Biochemist: The target is an ANR family transcriptional regulator, possibly one domain of it: MKKLESYRDFSQHAAEMERAGAWKQAESAWEKAATVARRRENQEWAENRRLFCAHYVRYPARRPEVNHG

The starting minibinder is: SKEEKKERKKIIKALKKIAKKAEKLVKKVKKLDPELKKLIEQSLSLIKNMDDDDDDDLSNLETVLESFTLLYNQLKAIAQ

The predicted pose of the binder on its target:
């Protein structure tokens, strides 16, 4: 089982969860990424993505289709 | 390294190009939720301010490219 300890680990996991449409898991992973980020640019990016994912957690009807086509 | 610097510049160039396209779509899409629009505009600002001389881990930049490309494709679908 992988240990998610670095910004790289959390942000990669968060992006995977976004692709899968797992918005709550993505939000949680972006939150951890923002917490561990040492660089301001990474902190700001992760917080932006966290809020984006949080929107889809709150409003499920607005979620994009995972298999659009 | 020199290869990493070149690759970083390449990824940032691609990001800024996609960001310009996304900016045009955001202005065009009337039914975009205001909160989502604000968050997308904030992400556009972050990309516009990216510095080629940043020595951050290259994989973090690759993750940004992947995530923003997904967002752009979602925005395109909304615009249709």
């Amino acid at each position: 089982m992988k240990k998610l300890e670095s910004y790289r680990d959390f942000s990669q996991h968060a992006a995977e969860m976004e692709r899968a449409g797992a918005w709550k898991q993505a939000e949680s992973a972006w939150e951890k990424a923002a917490t561990v980020a040492r660089r301001r640019e990474n902190q700001e990016w992760a917080e932006n993505r966290r809020l984006f994912c949080a929107h889809y957690v709150r409003y499920p009807a607005r979620r994009p289709e995972v298999n659009h086509g | 390294s020199k290869e990493e610097k070149k690759e970083r510049k390449k990824i940032i160039k691609a990001l800024k190009k996609i960001a310009k396209k996304a900016e045009k779509l955001v202005k065009k899409v009337k039914k975009l939720d205001p909160e989502l629009k604000k968050l997308i505009e904030q992400s556009l600002s972050l990309i516009k301010n990216m510095d080629d001389d940043d020595d951050d881990d290259l994989s973090n930049l690759e993750t940004v490219l992947e995530s923003f490309t997904l967002l752009y494709n979602q925005l395109k679908a909304i615009a249709q």

Structural biologist: Every structure and outcome here comes from a prediction model, and none from a binding measurement.

Biochemist: What happens with binder Gln42 to Leu and Asp54 to Gln?

Structural biologist: Gln42, in helix 2, grazes target Asn48. Asp54, in the following loop, forms a salt bridge with target Arg39 but lies near the like-charged Glu41. The variant is predicted to bind much more weakly. Leu42 packs on Asn48, while Gln54 hardly reaches Arg39. Losing the salt bridge may outweigh any relief from repulsion, though both changes could contribute.

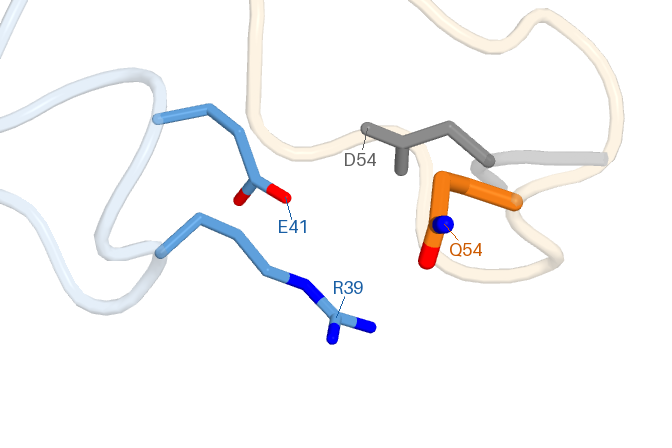
Asp54 to Gln near target Arg39 and Glu41, with the old side chain gray, the new one orange and target residues blue. Here and below, any dashes link polar atoms that lie close in one sampled model; the text counts only contacts that most of the models share.

Biochemist: And Glu35 to Lys with Leu46 to Phe, both in binder helix 2?

Structural biologist: Glu35 hydrogen-bonds to target His55 and pairs with Arg58; Leu46 rests on target Glu44 and Trp45. Predicted binding is far weaker. Lys35 finds no lasting partner, and Phe46 lies against target Glu41 and Trp45. Reversing a charge beside an arginine is a plausible cause.

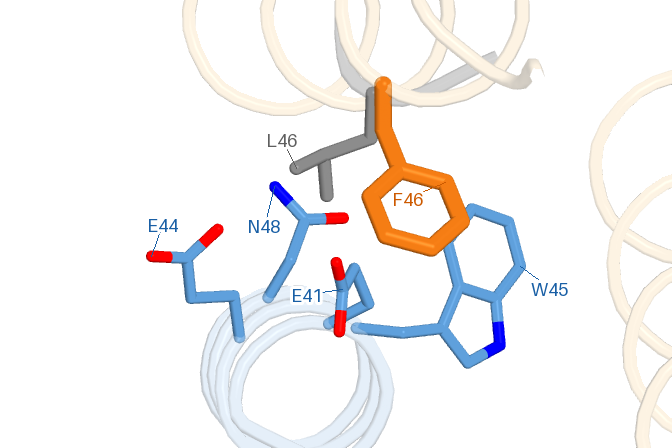
Leu46 to Phe, with target Glu41, Glu44, Trp45 and Asn48.

Biochemist: How about binder Asp56 to Tyr and Glu66 to Asp?

Structural biologist: Asp56, in the loop, salt-bridges target Arg39 and hydrogen-bonds to Asn42. Glu66, in helix 3, pairs with target Arg19. This variant comes out far behind in the prediction. Asp66 keeps its salt bridge, but Tyr56 only brushes Arg39, so I suspect the missing loop carboxylate.

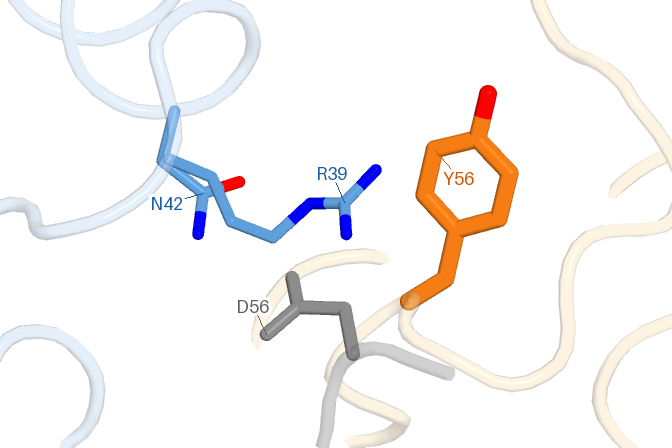
Asp56 to Tyr beside target Arg39 and Asn42.

Biochemist: What about binder Leu46 to Arg and Asp57 to Trp?

Structural biologist: Leu46 covers target Glu44 and Trp45, and loop residue Asp57 just reaches target Arg8. The pair is predicted to destabilize the complex. Arg46 gains a salt bridge to Glu44, and Trp57 packs on target Glu41 and Trp45. However, binder Asp55, Asp56 and Ser59 each lose a polar contact, suggesting that the gains come with a disturbed loop.

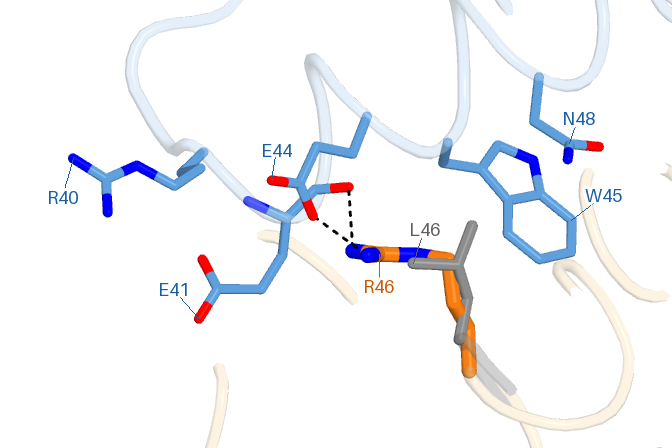
Leu46 to Arg among target Arg40, Glu41, Glu44, Trp45 and Asn48.

Biochemist: Suppose binder Leu36 goes to Met and Val64 to Ile.

Structural biologist: Leu36, in helix 2, sits against target Phe52, His55 and Tyr56; Val64, in helix 3, against target Trp45. By the model, this variant is less likely to bind. Both new side chains keep the same partners, so the contacts offer little explanation.

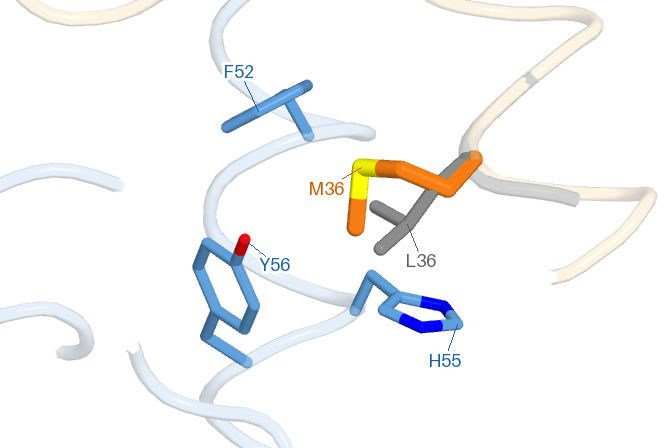
Leu36 to Met against target Phe52, His55 and Tyr56.

Biochemist: And binder Leu36 to Ile with Gln42 to Lys?

Structural biologist: Leu36 has those three aromatic partners, and Gln42 skims target Asn48. Predicted binding is weaker. Ile36 retains all three and Lys42 packs on Asn48, but binder Ile40 leaves target Phe52, and binder Asp56 loses its hydrogen bond. Helix 2 may sit differently, through either change.

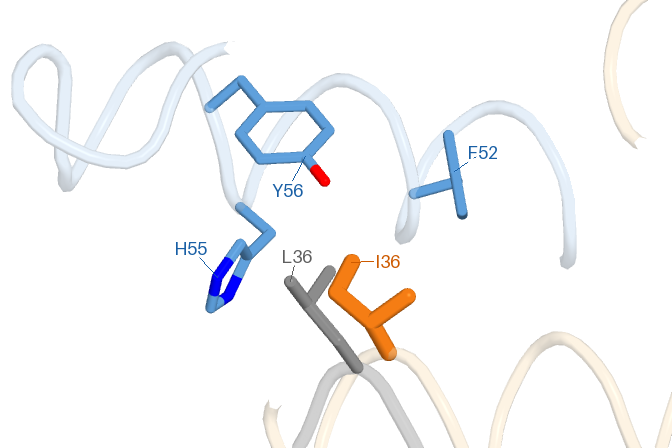
Leu36 to Ile, with target Phe52, His55 and Tyr56.

Biochemist: What do Ser67 to Leu and Gln74 to His do in binder helix 3?

Structural biologist: Ser67 makes only glancing contact with target Ala15, Glu18, Trp30 and Trp45, while Gln74 lies on target Pro64. The variant is predicted to bind more tightly and becomes the baseline. Leu67 packs on all four of serine's neighbors, and His74 stays on Pro64. A larger nonpolar side chain probably fills space beside the tryptophans that serine leaves empty, although the two changes aren't separated.

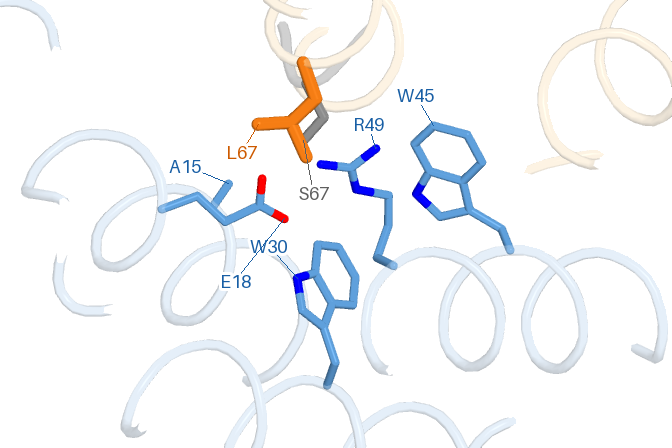
Ser67 to Leu among target Ala15, Glu18, Trp30, Trp45 and Arg49.

Biochemist: From that baseline, what about binder Leu39 to His and Val64 to Ile?

Structural biologist: Leu39, in helix 2, packs on target Leu51 and Phe52, and its backbone hydrogen-bonds to Asn48. Val64 touches target Trp45. The model makes binding much less likely. Those contacts all persist, but a polar imidazole may be a poor match for the greasy surface of Leu51 and Phe52. Ile64 could share the blame.

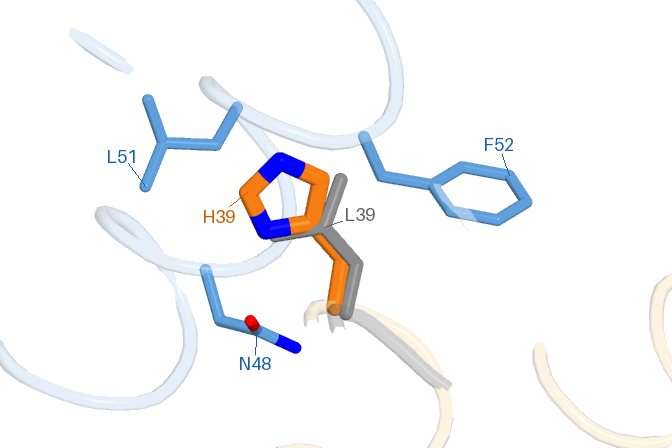
Leu39 to His near target Asn48, Leu51 and Phe52.

Biochemist: How do Ile40 to Met and Ser43 to Lys fare, in binder helix 2?

Structural biologist: Ile40 leans on target Phe52, and Ser43 hydrogen-bonds to target Asn48. Predicted binding is much weaker, and the model cannot place the binder reliably, so there are no new contacts to interpret. Perhaps a long, charged lysine doesn't fit where serine does.

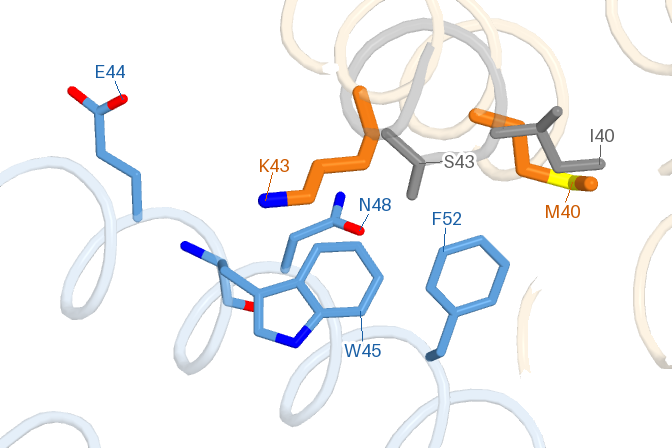
Ser43 to Lys and Ile40 to Met, laid onto the baseline's pose, with target Glu44, Trp45, Asn48 and Phe52.

Biochemist: And binder Ser43 to Leu with Val64 to Trp?

Structural biologist: Ser43 has that bond to target Asn48, and Val64 contacts target Trp45. This one falls behind in the prediction. Both replacements pack on Trp45, but leucine cannot make serine's hydrogen bond, and binder Gln42 loses one to Asn48 too. The added bulk apparently doesn't make up for them.

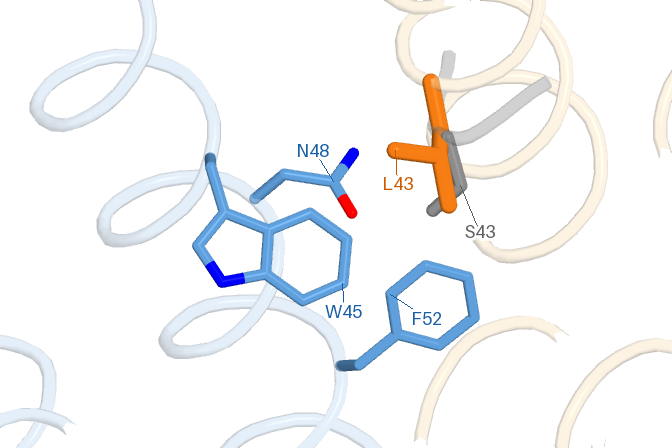
Ser43 to Leu beside target Trp45, Asn48 and Phe52.

Biochemist: What comes of binder Asp57 to Arg and Asn60 to Leu?

Structural biologist: In this baseline, Asp57 makes a backbone hydrogen bond with target Arg39, and Asn60, in helix 3, hydrogen-bonds to target Arg8 and Ser11. The variant is predicted to bind more weakly. Arg57 engages target Glu41 and Asn42 but brings positive charge close to Arg39, while Leu60 merely packs on target Tyr7. Repulsion and lost hydrogen bonds may both matter.

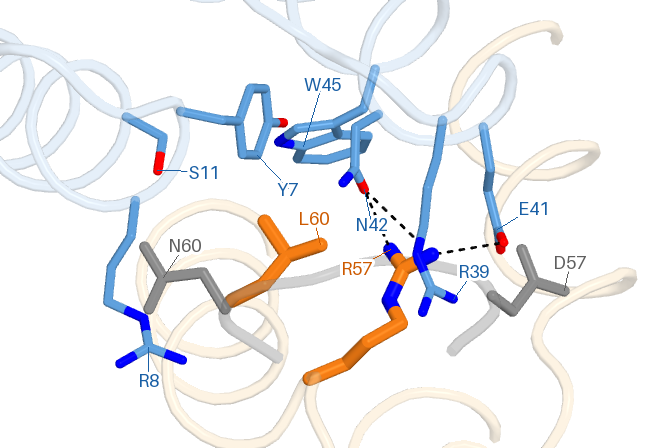
Asn60 to Leu and Asp57 to Arg, with target Tyr7, Arg8, Ser11, Arg39, Glu41, Asn42 and Trp45.

Biochemist: How about binder Glu66 to Arg and Leu67 to Ile?

Structural biologist: Glu66 pairs with target Arg19, and Leu67 occupies the patch around target Trp30 and Trp45. Predicted binding is about the same, and the baseline stays. Arg66 has no consistent contact; Ile67 keeps target Ala15 and both tryptophans, exchanging Glu18 for Arg49. The Arg19 salt bridge seems dispensable, unless isoleucine offsets its loss.

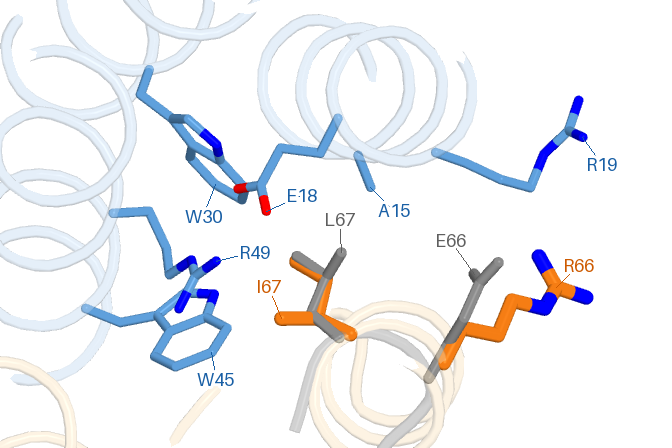
Leu67 to Ile and Glu66 to Arg among target Ala15, Glu18, Arg19, Trp30, Trp45 and Arg49.

Biochemist: What if binder Leu36 goes to Met and Leu39 to Val?

Structural biologist: Leu36 now touches target Phe52 and Tyr56, while Leu39 covers target Leu51 and Phe52 and bonds through its backbone to Asn48. The changes are predicted to destabilize the complex. Met36 adds target His55, and Val39 still packs, but both that backbone bond and binder Ser43's bond to Asn48 disappear. The shorter, branched valine may shift the helix, though methionine could also play a part.

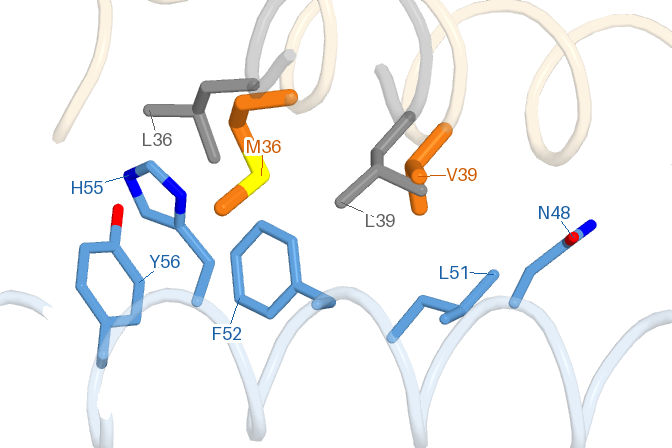
Leu39 to Val and Leu36 to Met, with target Asn48, Leu51, Phe52, His55 and Tyr56.

Biochemist: And binder Leu46 to Tyr with Asn60 to Asp?

Structural biologist: Leu46 lies on target Glu44 and Trp45; Asn60 bonds to target Arg8 and Ser11. Binding is less likely, by the model. Tyr46 trades Glu44 for target Glu41, as phenylalanine did, and Asp60 packs on target Tyr7 without either hydrogen bond. The ring may be too bulky, or position 60 may need asparagine's amide.

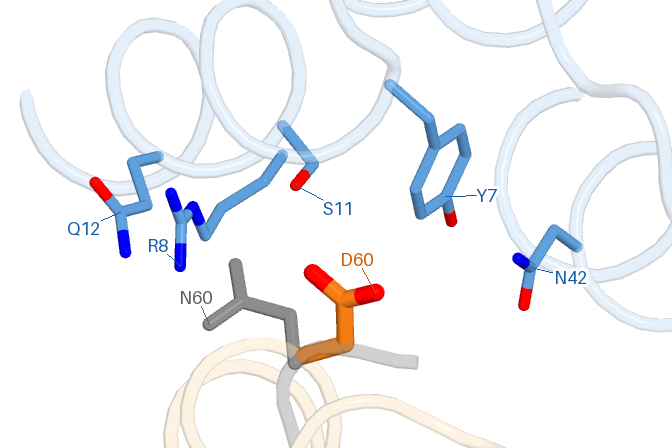
Asn60 to Asp near target Tyr7, Arg8, Ser11, Gln12 and Asn42.

Biochemist: What happens with binder Leu39 to Lys and Leu67 to Ala?

Structural biologist: Leu39 packs on target Leu51 and Phe52, and Leu67 on target Ala15, Glu18, Trp30 and Trp45. The variant is predicted to bind far more weakly, with no trustworthy docked structure. Charging one leucine site and shrinking the other probably undermines the hydrophobic packing of both helices at once.

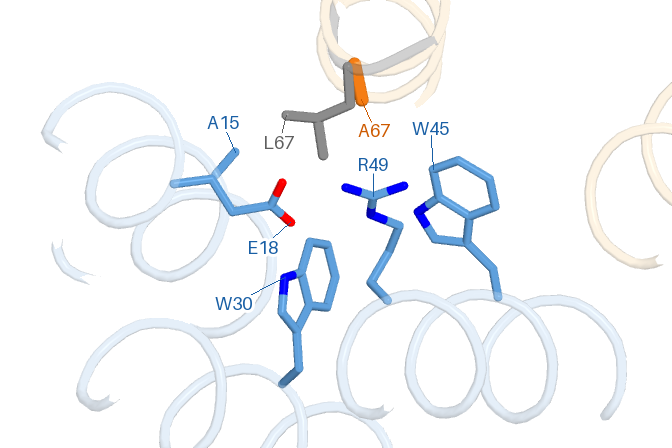
Leu67 to Ala, laid onto the baseline's pose, with target Ala15, Glu18, Trp30, Trp45 and Arg49.

Biochemist: How about binder Leu36 to Ile with Leu70 to Arg?

Structural biologist: Leu36 contacts target Phe52 and Tyr56; Leu70, in helix 3, has no regular partner in this baseline. The variant comes out ahead in the prediction, and both changes carry forward. Ile36 also reaches target His55, and Arg70 packs on target Arg19. Arginines can stack despite their charge, and nearby binder Glu66 may ease the repulsion. Ile36 appeared earlier in a variant predicted to be weaker, but with a different companion and baseline, so the credit is uncertain.

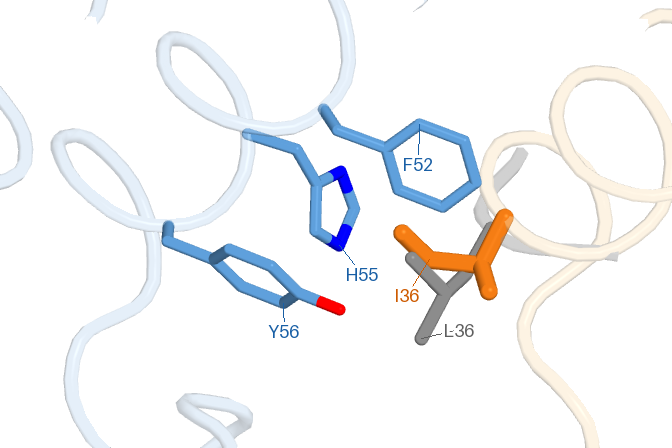
Leu36 to Ile facing target Phe52, His55 and Tyr56.

Biochemist: And binder Leu46 to Ile with Ser59 to Ala?

Structural biologist: Leu46 rests on target Glu44 and Trp45, and Ser59, in helix 3, hydrogen-bonds to target Arg8. Predicted binding is essentially unchanged, so neither is kept. Ile46 has the same partners and Ala59 packs on Arg8, suggesting that serine's hydroxyl matters little.

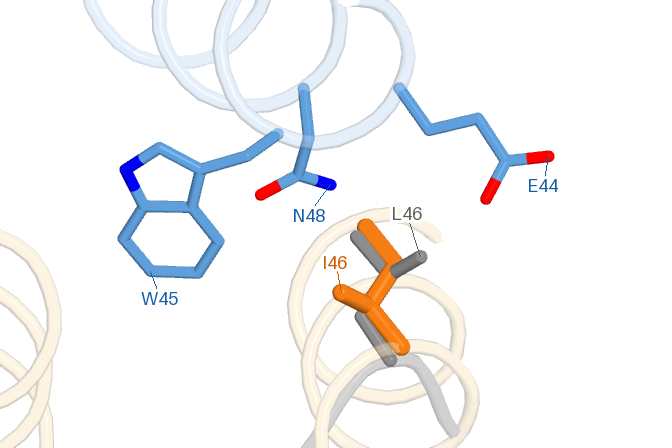
Leu46 to Ile beside target Glu44, Trp45 and Asn48.

Biochemist: Which design is best overall?

Structural biologist: The one carrying Leu36 to Ile, Ser67 to Leu, Leu70 to Arg and Gln74 to His. Its interface is confidently modelled, and its predicted binding is far stronger than the starting design's: SKEEKKERKKIIKALKKIAKKAEKLVKKVKKLDPEIKKLIEQSLSLIKNMDDDDDDDLSNLETVLELFTRLYNHLKAIAQ

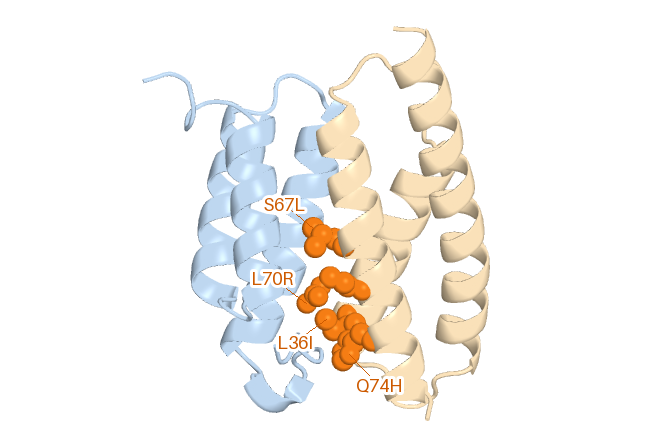
The final complex, with the target pale blue, the binder pale orange and side chains that differ from the start as orange spheres.

Biochemist: So what does this target want from a binder?

Structural biologist: With the caution that the changes all come in pairs, the predictions favor aliphatic side chains on two aromatic patches. Binder Ile36, Leu39, Ile40 and Leu71 gather around target Phe52. Around target Trp30 and Trp45, they favor leucine or isoleucine at binder positions 46 and 67, and valine at 64.

At the edges, they favor binder aspartates at 54 to 57 facing target Arg39 and Arg8, Glu35 by target His55, a small serine at 43 and asparagine at 60. Binder Arg70 on target Arg19 and His74 on target Pro64 also belong to the best design, while positions 59 and 66 look tolerant.

They disfavor polar or shorter side chains at binder position 39, methionine at 36, rings at 46, extra bulk at 43 or 64, and removing the loop's negative charges.